# Nanobody design against acyl carrier protein phosphodiesterase

Target, acyl carrier protein phosphodiesterase from Colwelliaceae: MGDFTKGVNLASLPKPIMRGIENHRFVDKFTDNHPEVRALKPLLSDKRRRFYAIISDVVFDHFLVNHWQQFSAQSFTQFSQYSYRQLELSVDLMPEKMRYMVERMIAQDWLSSYADIANTGRAIDSISKRIRFDNHLAGAIVEVEQHYRQYEQVFLTFFPQLVIQVKKQNIEL

Starting nanobody, numbered sequentially along the chain: QLQLVESGGGLVQAGGSMRLSCAASRNLERYIVGWHRQAPGKQRELVAKIVSEDTYYADSVKGRFTISRDNTKNTVYLQMNSLKVEDTAVYYCAAEHLLGPFDYWGQGTQVTVSS

In silico complex, binder last:
């Protein structure tokens, strides 16, 4: 989420894991406090509701990829390839754990994979596995799919507002 | 950068109780948060973890320790009851971001259990 608002400069910043602390904190805060985004939280079962921040982060990336053309004149493929090249130029500056993740992201084309809701669901399930103890996150995509149109409409309302606020903070996307 | 600050350690008699706090510089909704401990000359070991409302406890502390969190204070707690001399260690708070490769560690707080 976050860096898709300007066709020419969207790839100047890495995705959320590569963004500066201030940009990332601002985006998370704006998202978490947005009234329509908050209104999605009760749609999740009691056991998954507290995972809402992670679920919405992953699910909104799905909608951003699917609606990319509304927000950028650059094709999604052009954006993703540019972003991967920028990450490759910076790999040697990264801590070892971050480098490993970035290399996997590029090799597996994670940015494009979010277009398919099934891959979005697998991403959530993968996060659940990385927790490494019993938890209720896996399978959350089923609950999102039950309310797919509501999540989509909230994203389409929310994301343009986020873009405006990021530009006002003078934060490059 | 997530900053973690532990507090609440000190000296306690065996059989007693103590609560450790881990205060974070931002909300922890996107993190797995846990307590680890390291006794002198021993390897650091996991004590407990929390994500959302799901918890995990090492077998050596089950039934005696409870991990919890207060999101309004960005704080995670470790309630330690029925303390034993073998619980003596430096206790570290750690947080792992669910979407990224970053781990963050506090400086640790000493817990000493006297017989």
């Amino acid at each position: 989420m976050g860096d898709f608002t300007k066709g020419v400069n969207l790839a100047s910043l890495p995705k959320p894991i590569m963004r500066g602390i201030e940009n990332h904190r601002f985006v998370d805060k704006f998202t978490d406090n947005h009234p329509e985004v908050r209104a999605l939280k009760p749609l999740l079962s009691d056991k998954r509701r507290r995972f809402y921040a992670i679920i919405s982060d992953v699910v909104f990336d799905h909608f951003l990829v699917n609606h990319w053309q509304q927000f950028s004149a650059q094709s999604f493929t052009q954006f993703s390839q540019y972003s991967y090249r920028q990450l490759e130029l910076s790999v040697d500056l990264m801590p070892e754990k971050m480098r490993y993740m970035v290399e996997r992201m590029i090799a597996q084309d994670w940015l494009s994979s979010y277009a398919d809701i099934a891959n979005t669901g697998r991403a959530i399930d993968s996060i659940s596995k990385r927790i490494r103890f019993d938890n209720h996150l896996a399978g959350a995509i089923v609950e999102v799919e039950q309310h797919y149109r509501q999540y989509e409409q909230v994203f389409l309302t929310f994301f343009p507002q986020l873009v405006i606020q990021v530009k006002k903070q003078n934060i490059e996307l | 950068q997530l900053q973690l600050v532990e507090s609440g350690g000190g000296l306690v008699q065996a059989g007693g109780s103590m609560r450790l706090s881990c205060a974070a510089s931002r909300n922890l909704e996107r993190y797995i948060v846990g307590w680890h401990r390291q006794a002198p000359g021993k390897q650091r070991e996991l004590v407990a973890k929390i994500v959302s409302e799901d918890t995990y406890y090492a077998d050596s502390v089950k039934g005696r320790f409870t991990i919890s969190r207060d999101n309004t204070k960005n704080t995670v707690y470790l309630q330690m009851n029925s303390l034993k001399v073998e619980d003596t260690a430096v206790y570290y708070c750690a947080a792992e971001h669910l979407l990224g490769p970053f781990d963050y560690w506090g400086q640790g707080t000493q817990v000493t259990v006297s017989s």

All structures and binding outcomes described here are computed predictions, not measurements.

1. Y56F removes the hydroxyl from a CDR2 tyrosine that rests against target F133. Predicted affinity is essentially unchanged, and the starting design remains the baseline. The phenylalanine keeps the contact, which suggests that the hydroxyl adds little.

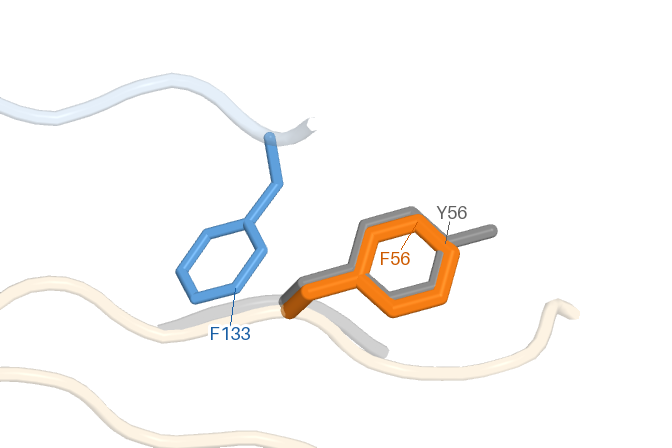
Y56F beside target F133, with the old side chain in gray, the new one in orange and the target in blue. The close-ups each come from a single predicted structure, whose polar contacts are dashed; a bond that most other predictions lack is treated as absent in the text.

2. I32V/S52N/D54E/P101R alters all three binding loops. Binder I32 contacts target I131, S52 lies against target R50 and F51, D54 touches target N135 and hydrogen-bonds to H136, and P101 sits on target K97 and M98. The candidate scores far below the baseline and is dropped. It has no reliable placement on the target, so no single mutation can be blamed, though an arginine near target K97 could bring charge repulsion.

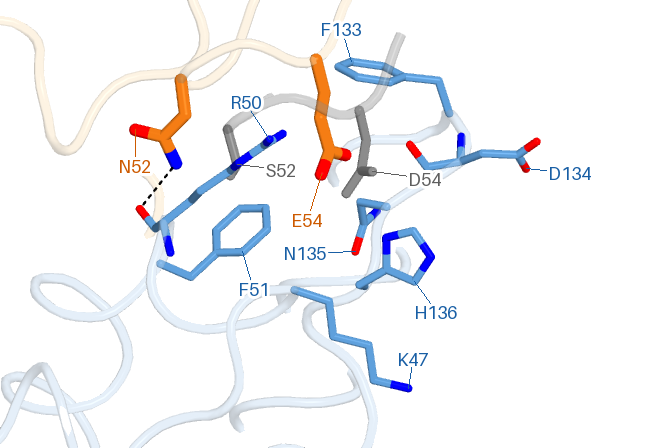
D54E and S52N with target R50, F51, F133, N135 and H136.

3. Y56H puts a smaller, more polar ring in place of the tyrosine on target F133. The mutation is predicted to be harmless, but brings no gain and is not kept. Histidine also meets F133, so this contact appears to accept several kinds of aromatic ring.

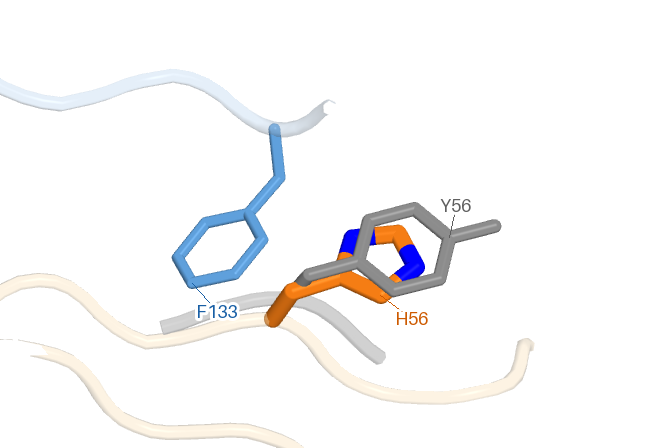
Y56H next to target F133.

4. R30Y replaces a CDR1 arginine that forms salt bridges with target D28, D32 and D57 and lies against target A53 and I54. Predicted affinity falls sharply, and R30 stays. No convincing complex emerges. The likely cause is lost charge pairing, since a neutral tyrosine cannot form salt bridges with the clustered aspartates.

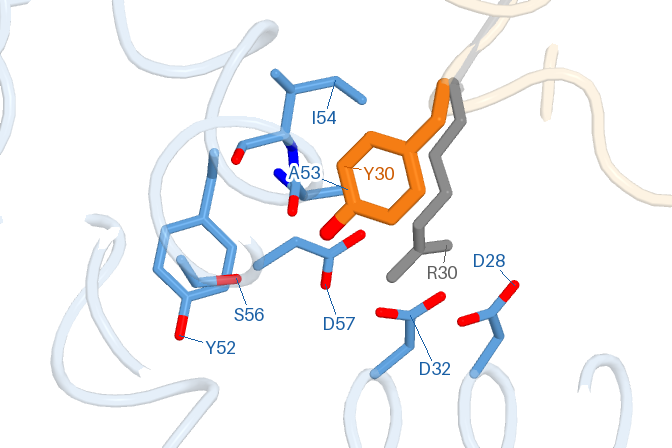
R30Y laid onto the baseline pose, among target D28, D32, A53, I54 and D57.

5. S52Y puts a large ring where a CDR2 serine contacts target R50 and F51. The candidate scores level with the baseline and is not adopted. The tyrosine keeps both neighbors while the nanobody shifts. Binder K49 gains a hydrogen bond to the backbone of target I131, and binder D54 gains a salt bridge with target R50 and contact with F133. Binder R30, V51 and D54 lose their packing against target A53, F51 and N135, respectively, so gains and losses may cancel.

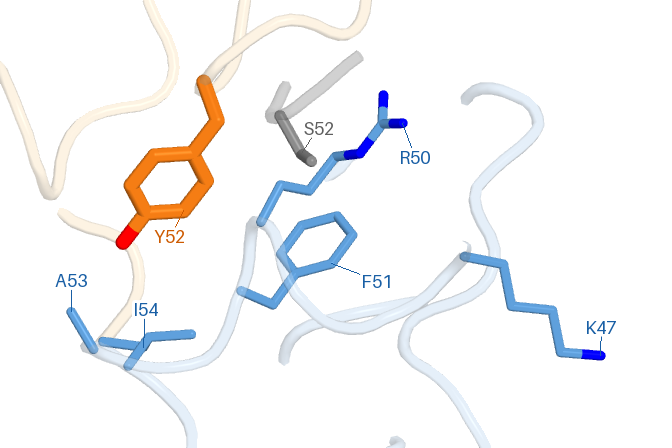
S52Y with target K47, R50, F51, A53 and I54.

6. D54Y/Y56R/L99I/F102I changes CDR2 and CDR3. Binder D54 hydrogen-bonds to target H136, Y56 touches target F133, L99 nestles among target I54, D57 and I127, and F102 meets target M98. This is expected to be a much weaker binder and is discarded. Its position on the target is uncertain. Losing the aspartate's hydrogen bonds or changing the branching at position 99 could hurt, but the effects cannot be separated.

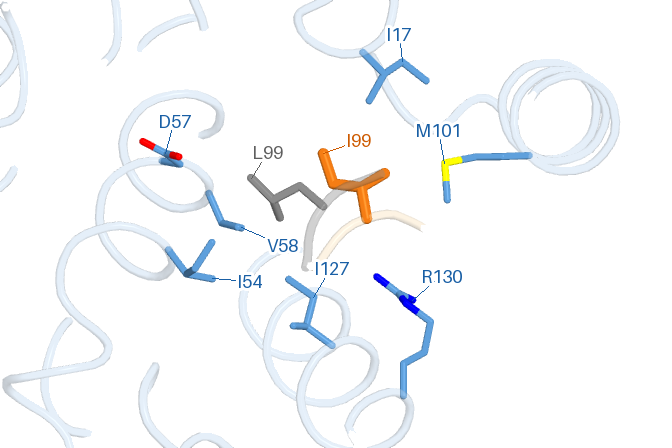
L99I overlaid on the baseline pose, near target I54, D57, V58 and I127.

7. In N27T/R30Q/S52Y/P101S, the replaced asparagine grazes target D32, the arginine bridges the target's aspartate cluster, the serine meets target R50 and F51, and the proline rests on target K97 and M98. The set is predicted to be very harmful, and the baseline stands. No dependable pose results. S52Y is tolerated alone, and candidate 4 makes the loss of R30 a plausible cause, although the other mutations may contribute.

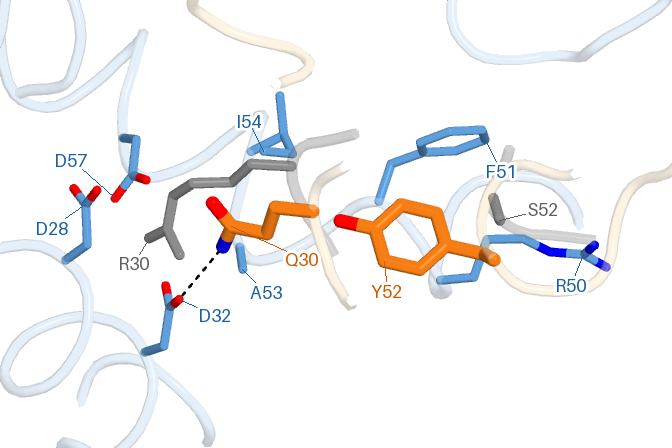
R30Q and S52Y with target D28, D32, R50, F51 and D57.

8. F102L exchanges the CDR3 ring that contacts target M98 for a smaller aliphatic side chain. Predicted affinity holds steady, and the baseline is unchanged. The leucine finds no consistent partner on the target, which implies that the ring's contact is dispensable.

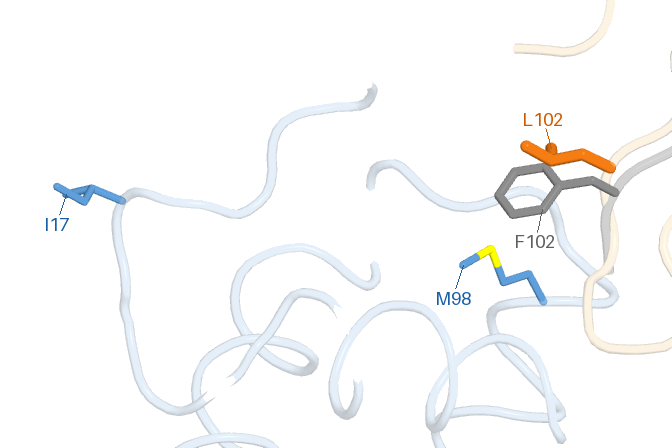
F102L with target I17 and M98.

9. G100S adds a small polar side chain to a CDR3 glycine that only brushes target M101. The effect is predicted to be neutral, and the mutation is not carried forward. Serine makes a glancing contact with target D3, probably too slight to matter.

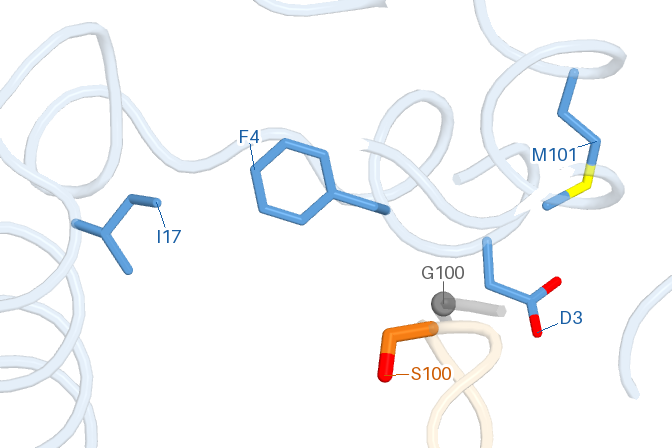
G100S near target D3, F4, I17 and M101.

10. S52G removes the side chain that lies against target R50 and F51. Predicted affinity rises, and this candidate becomes the baseline. Glycine only skims those residues, so the contacts do not explain the gain. Its greater backbone freedom may let CDR2 settle with less strain.

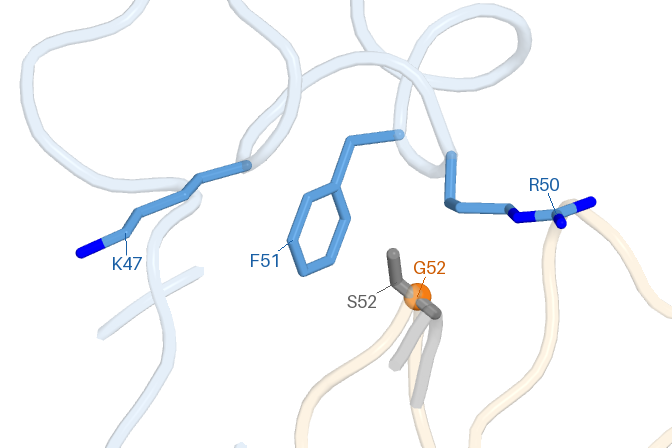
S52G beside target K47, R50 and F51.

11. P101L replaces the CDR3 proline, which contacts target K97 and M98 in the starting design. The mutation is expected to reduce affinity greatly and is rejected. The nanobody can no longer be placed with confidence. Leucine is also nonpolar, so the loop may depend on proline's compact shape or its restraint on the backbone.

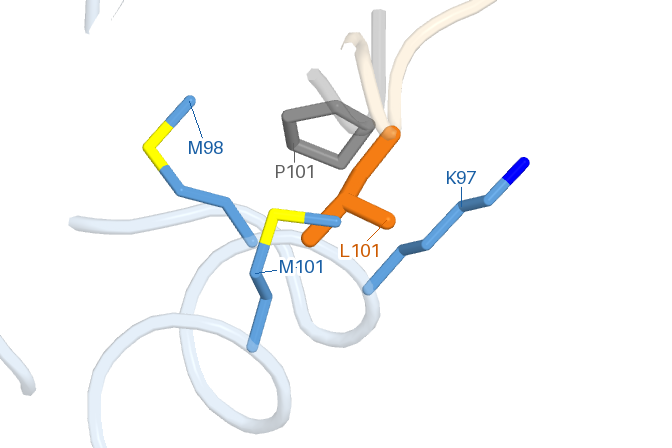
P101L superimposed on the baseline pose, with target K97, M98 and M101.

12. V51I enlarges a CDR2 valine that sits against target F51, I131 and F133. The candidate scores below the baseline, so valine stays. Isoleucine reaches the same residues, while binder F102 loses contact with target M98. Extra bulk in this hydrophobic patch may disturb the fit elsewhere.

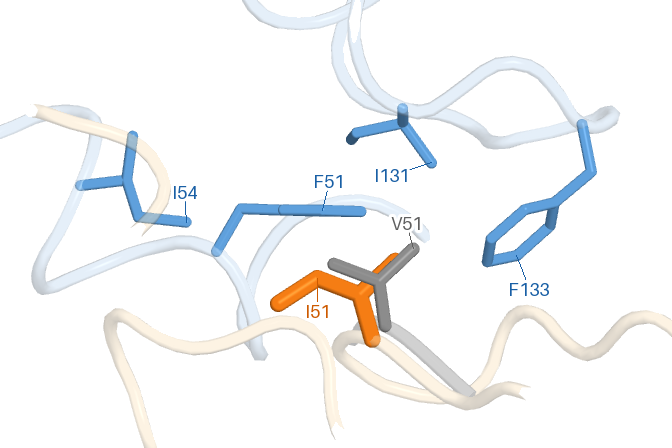
V51I among target F51, I54, I131 and F133.

13. E53R reverses the charge of a CDR2 glutamate that lies along target R50 and forms a salt bridge with it. Predicted affinity falls steeply, and E53 is retained. No reliable binding pose is found, probably because an attractive pair gives way to two neighboring positive charges.

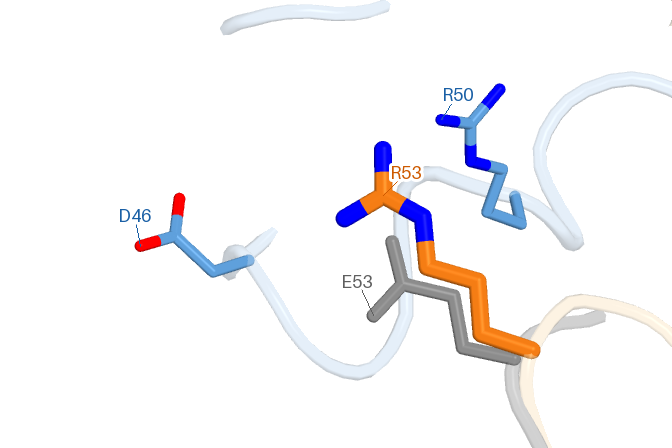
E53R laid onto the baseline pose, beside target D46 and R50.

14. I32L moves the branch point of a CDR1 side chain that contacts target I131 and F133 in the baseline. The mutation is predicted to be helpful and joins S52G in the new baseline. Leucine keeps only the F133 contact, so added contacts do not account for the result. Its shape may simply fit with less strain.

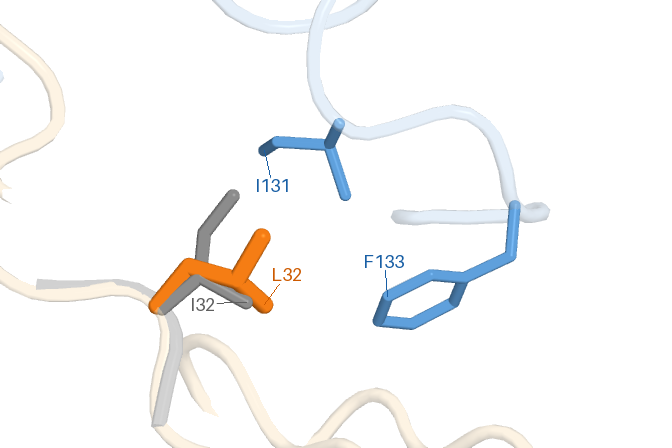
I32L with target I131 and F133.

15. G100S is tried on the updated baseline, where the glycine still grazes target M101. The candidate scores about the same and is set aside. This time serine lightly touches target K6, and again it seems to find no substantial interaction.

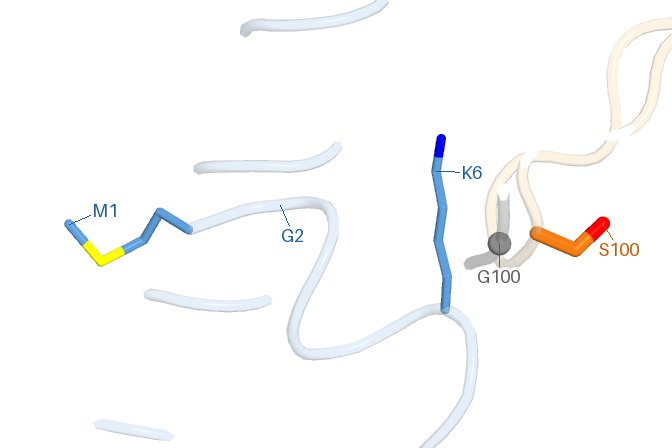
G100S near target M1, G2 and K6.

16. F102L is also repeated, now replacing a phenylalanine that has no stable target contact. Predicted affinity is about the same, leaving the baseline in place. The pose shifts, but leucine likewise finds no lasting partner, consistent with a position at the edge of the interface.

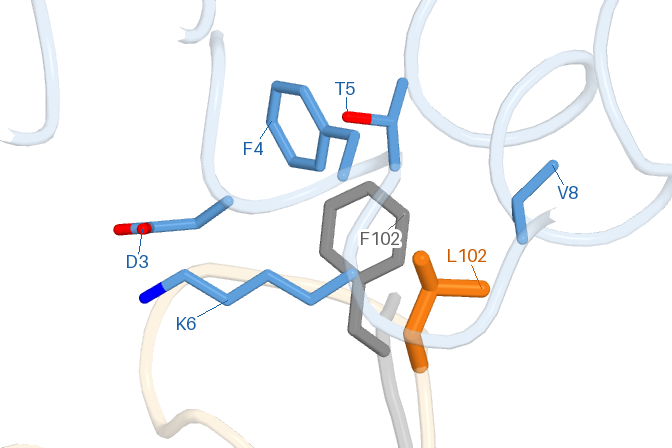
F102L with target D3, F4, T5, K6 and V8.

17. E29L/V51A/G100S/F102L spans all three loops. Binder E29 sits near the like-charged target D32, V51 contacts target F51, I131 and F133, G100 brushes target M101, and F102 has no regular partner. The combination is expected to enhance affinity and becomes the baseline. Binder L29 now lies against target Y52 and A53, and A51 keeps target F51 and I131. Binder S100 skims target G2, K6 and R130, L102 grazes target K6, and L99 loses contact with target I54. Because G100S and F102L are each neutral alone, the gain plausibly comes from trading repulsion for nonpolar contact at position 29, reducing bulk at 51, or both. Neither change is tested separately.

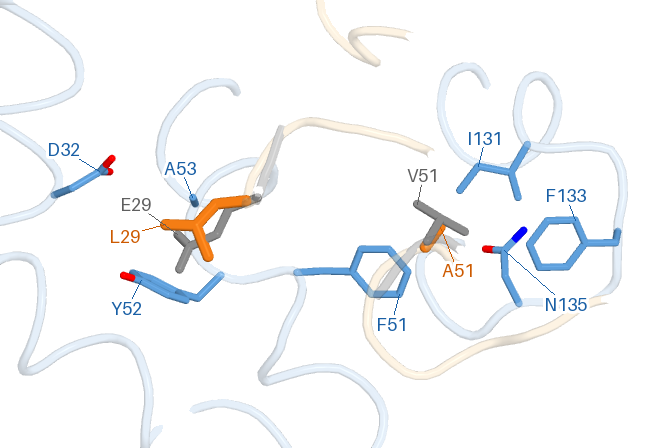
V51A and E29L with target D32, F51, Y52, A53, I131 and F133.

18. L29Y/G52R/T55W/S100Y introduces four larger side chains. Binder L29 rests on target Y52 and A53, while the others make only light contact: G52 with target R50 and F51, T55 with target F133, and S100 with target G2, K6 and R130. The candidate scores on a par with the baseline and is not adopted. The nanobody takes a different pose, in which Y29 contacts target D28 and hydrogen-bonds to D32, and R52 lies against target A53 and I54 and forms a salt bridge with D57. Binder Y100 reaches target F4, M105, L111 and Y114, while W55 has no consistent partner. The new arrangement seems to substitute for the old one without improving on it.

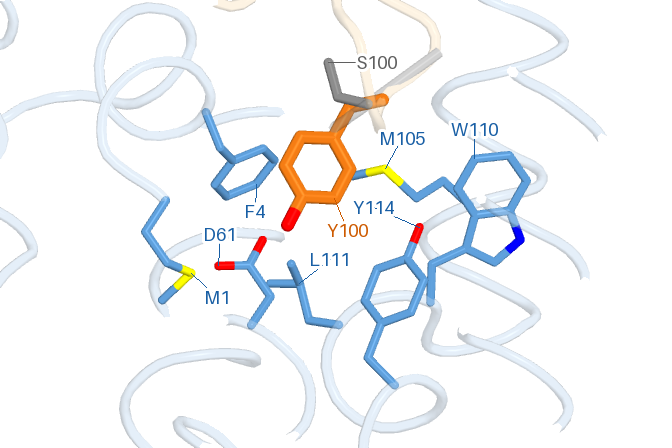
S100Y with the old binder laid onto the new pose, near target F4, M105, L111 and Y114.

The best design overall is candidate 17, which carries E29L/I32L/V51A/S52G/G100S/F102L. Its interface is modelled with confidence, and it is expected to be a much stronger binder than the starting nanobody.

Final sequence: QLQLVESGGGLVQAGGSMRLSCAASRNLLRYLVGWHRQAPGKQRELVAKIAGEDTYYADSVKGRFTISRDNTKNTVYLQMNSLKVEDTAVYYCAAEHLLSPLDYWGQGTQVTVSS

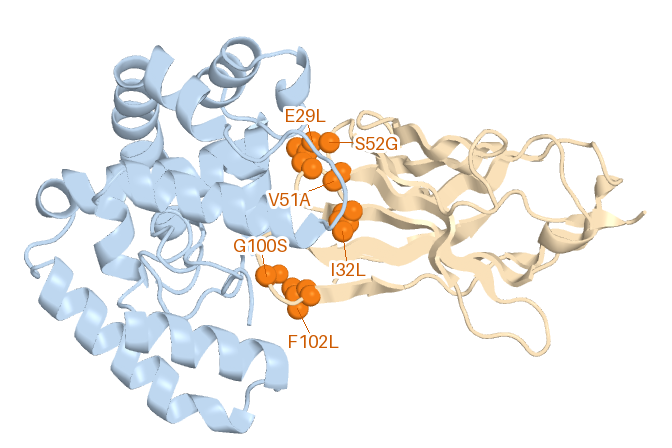
The whole final complex, with the target in pale blue, the binder in pale orange and side chains that differ from the start as orange spheres.

The predictions favor a binder that complements two oppositely charged sites on this target. Arginine at binder position 30 pairs with target D28, D32 and D57, and glutamate at 53 pairs with target R50. Hydrogen bonds from binder D54 to target H136 and from binder N27 to target D32 accompany these, though neither position is tested alone.

The nonpolar surface appears to prefer small or medium side chains. Binder L32 and A51 share the patch formed by target F51, I131 and F133, with glycine favored at 52 and tyrosine, phenylalanine or histidine acceptable at 56. Binder L29 covers target Y52 and A53, although it and A51 are supported only as part of a combination. In CDR3, L98 contacts target I54, I127 and I131, L99 contacts target D57 and I127, and proline is favored at 101, against target M98 and M101. Binder positions 100 and 102 tolerate serine and leucine with little effect.

The predictions argue against losing the positive charge at binder position 30, reversing the charge at 53, replacing the proline at 101 or adding bulk at 51. Larger side chains that make new contacts do not necessarily raise predicted affinity.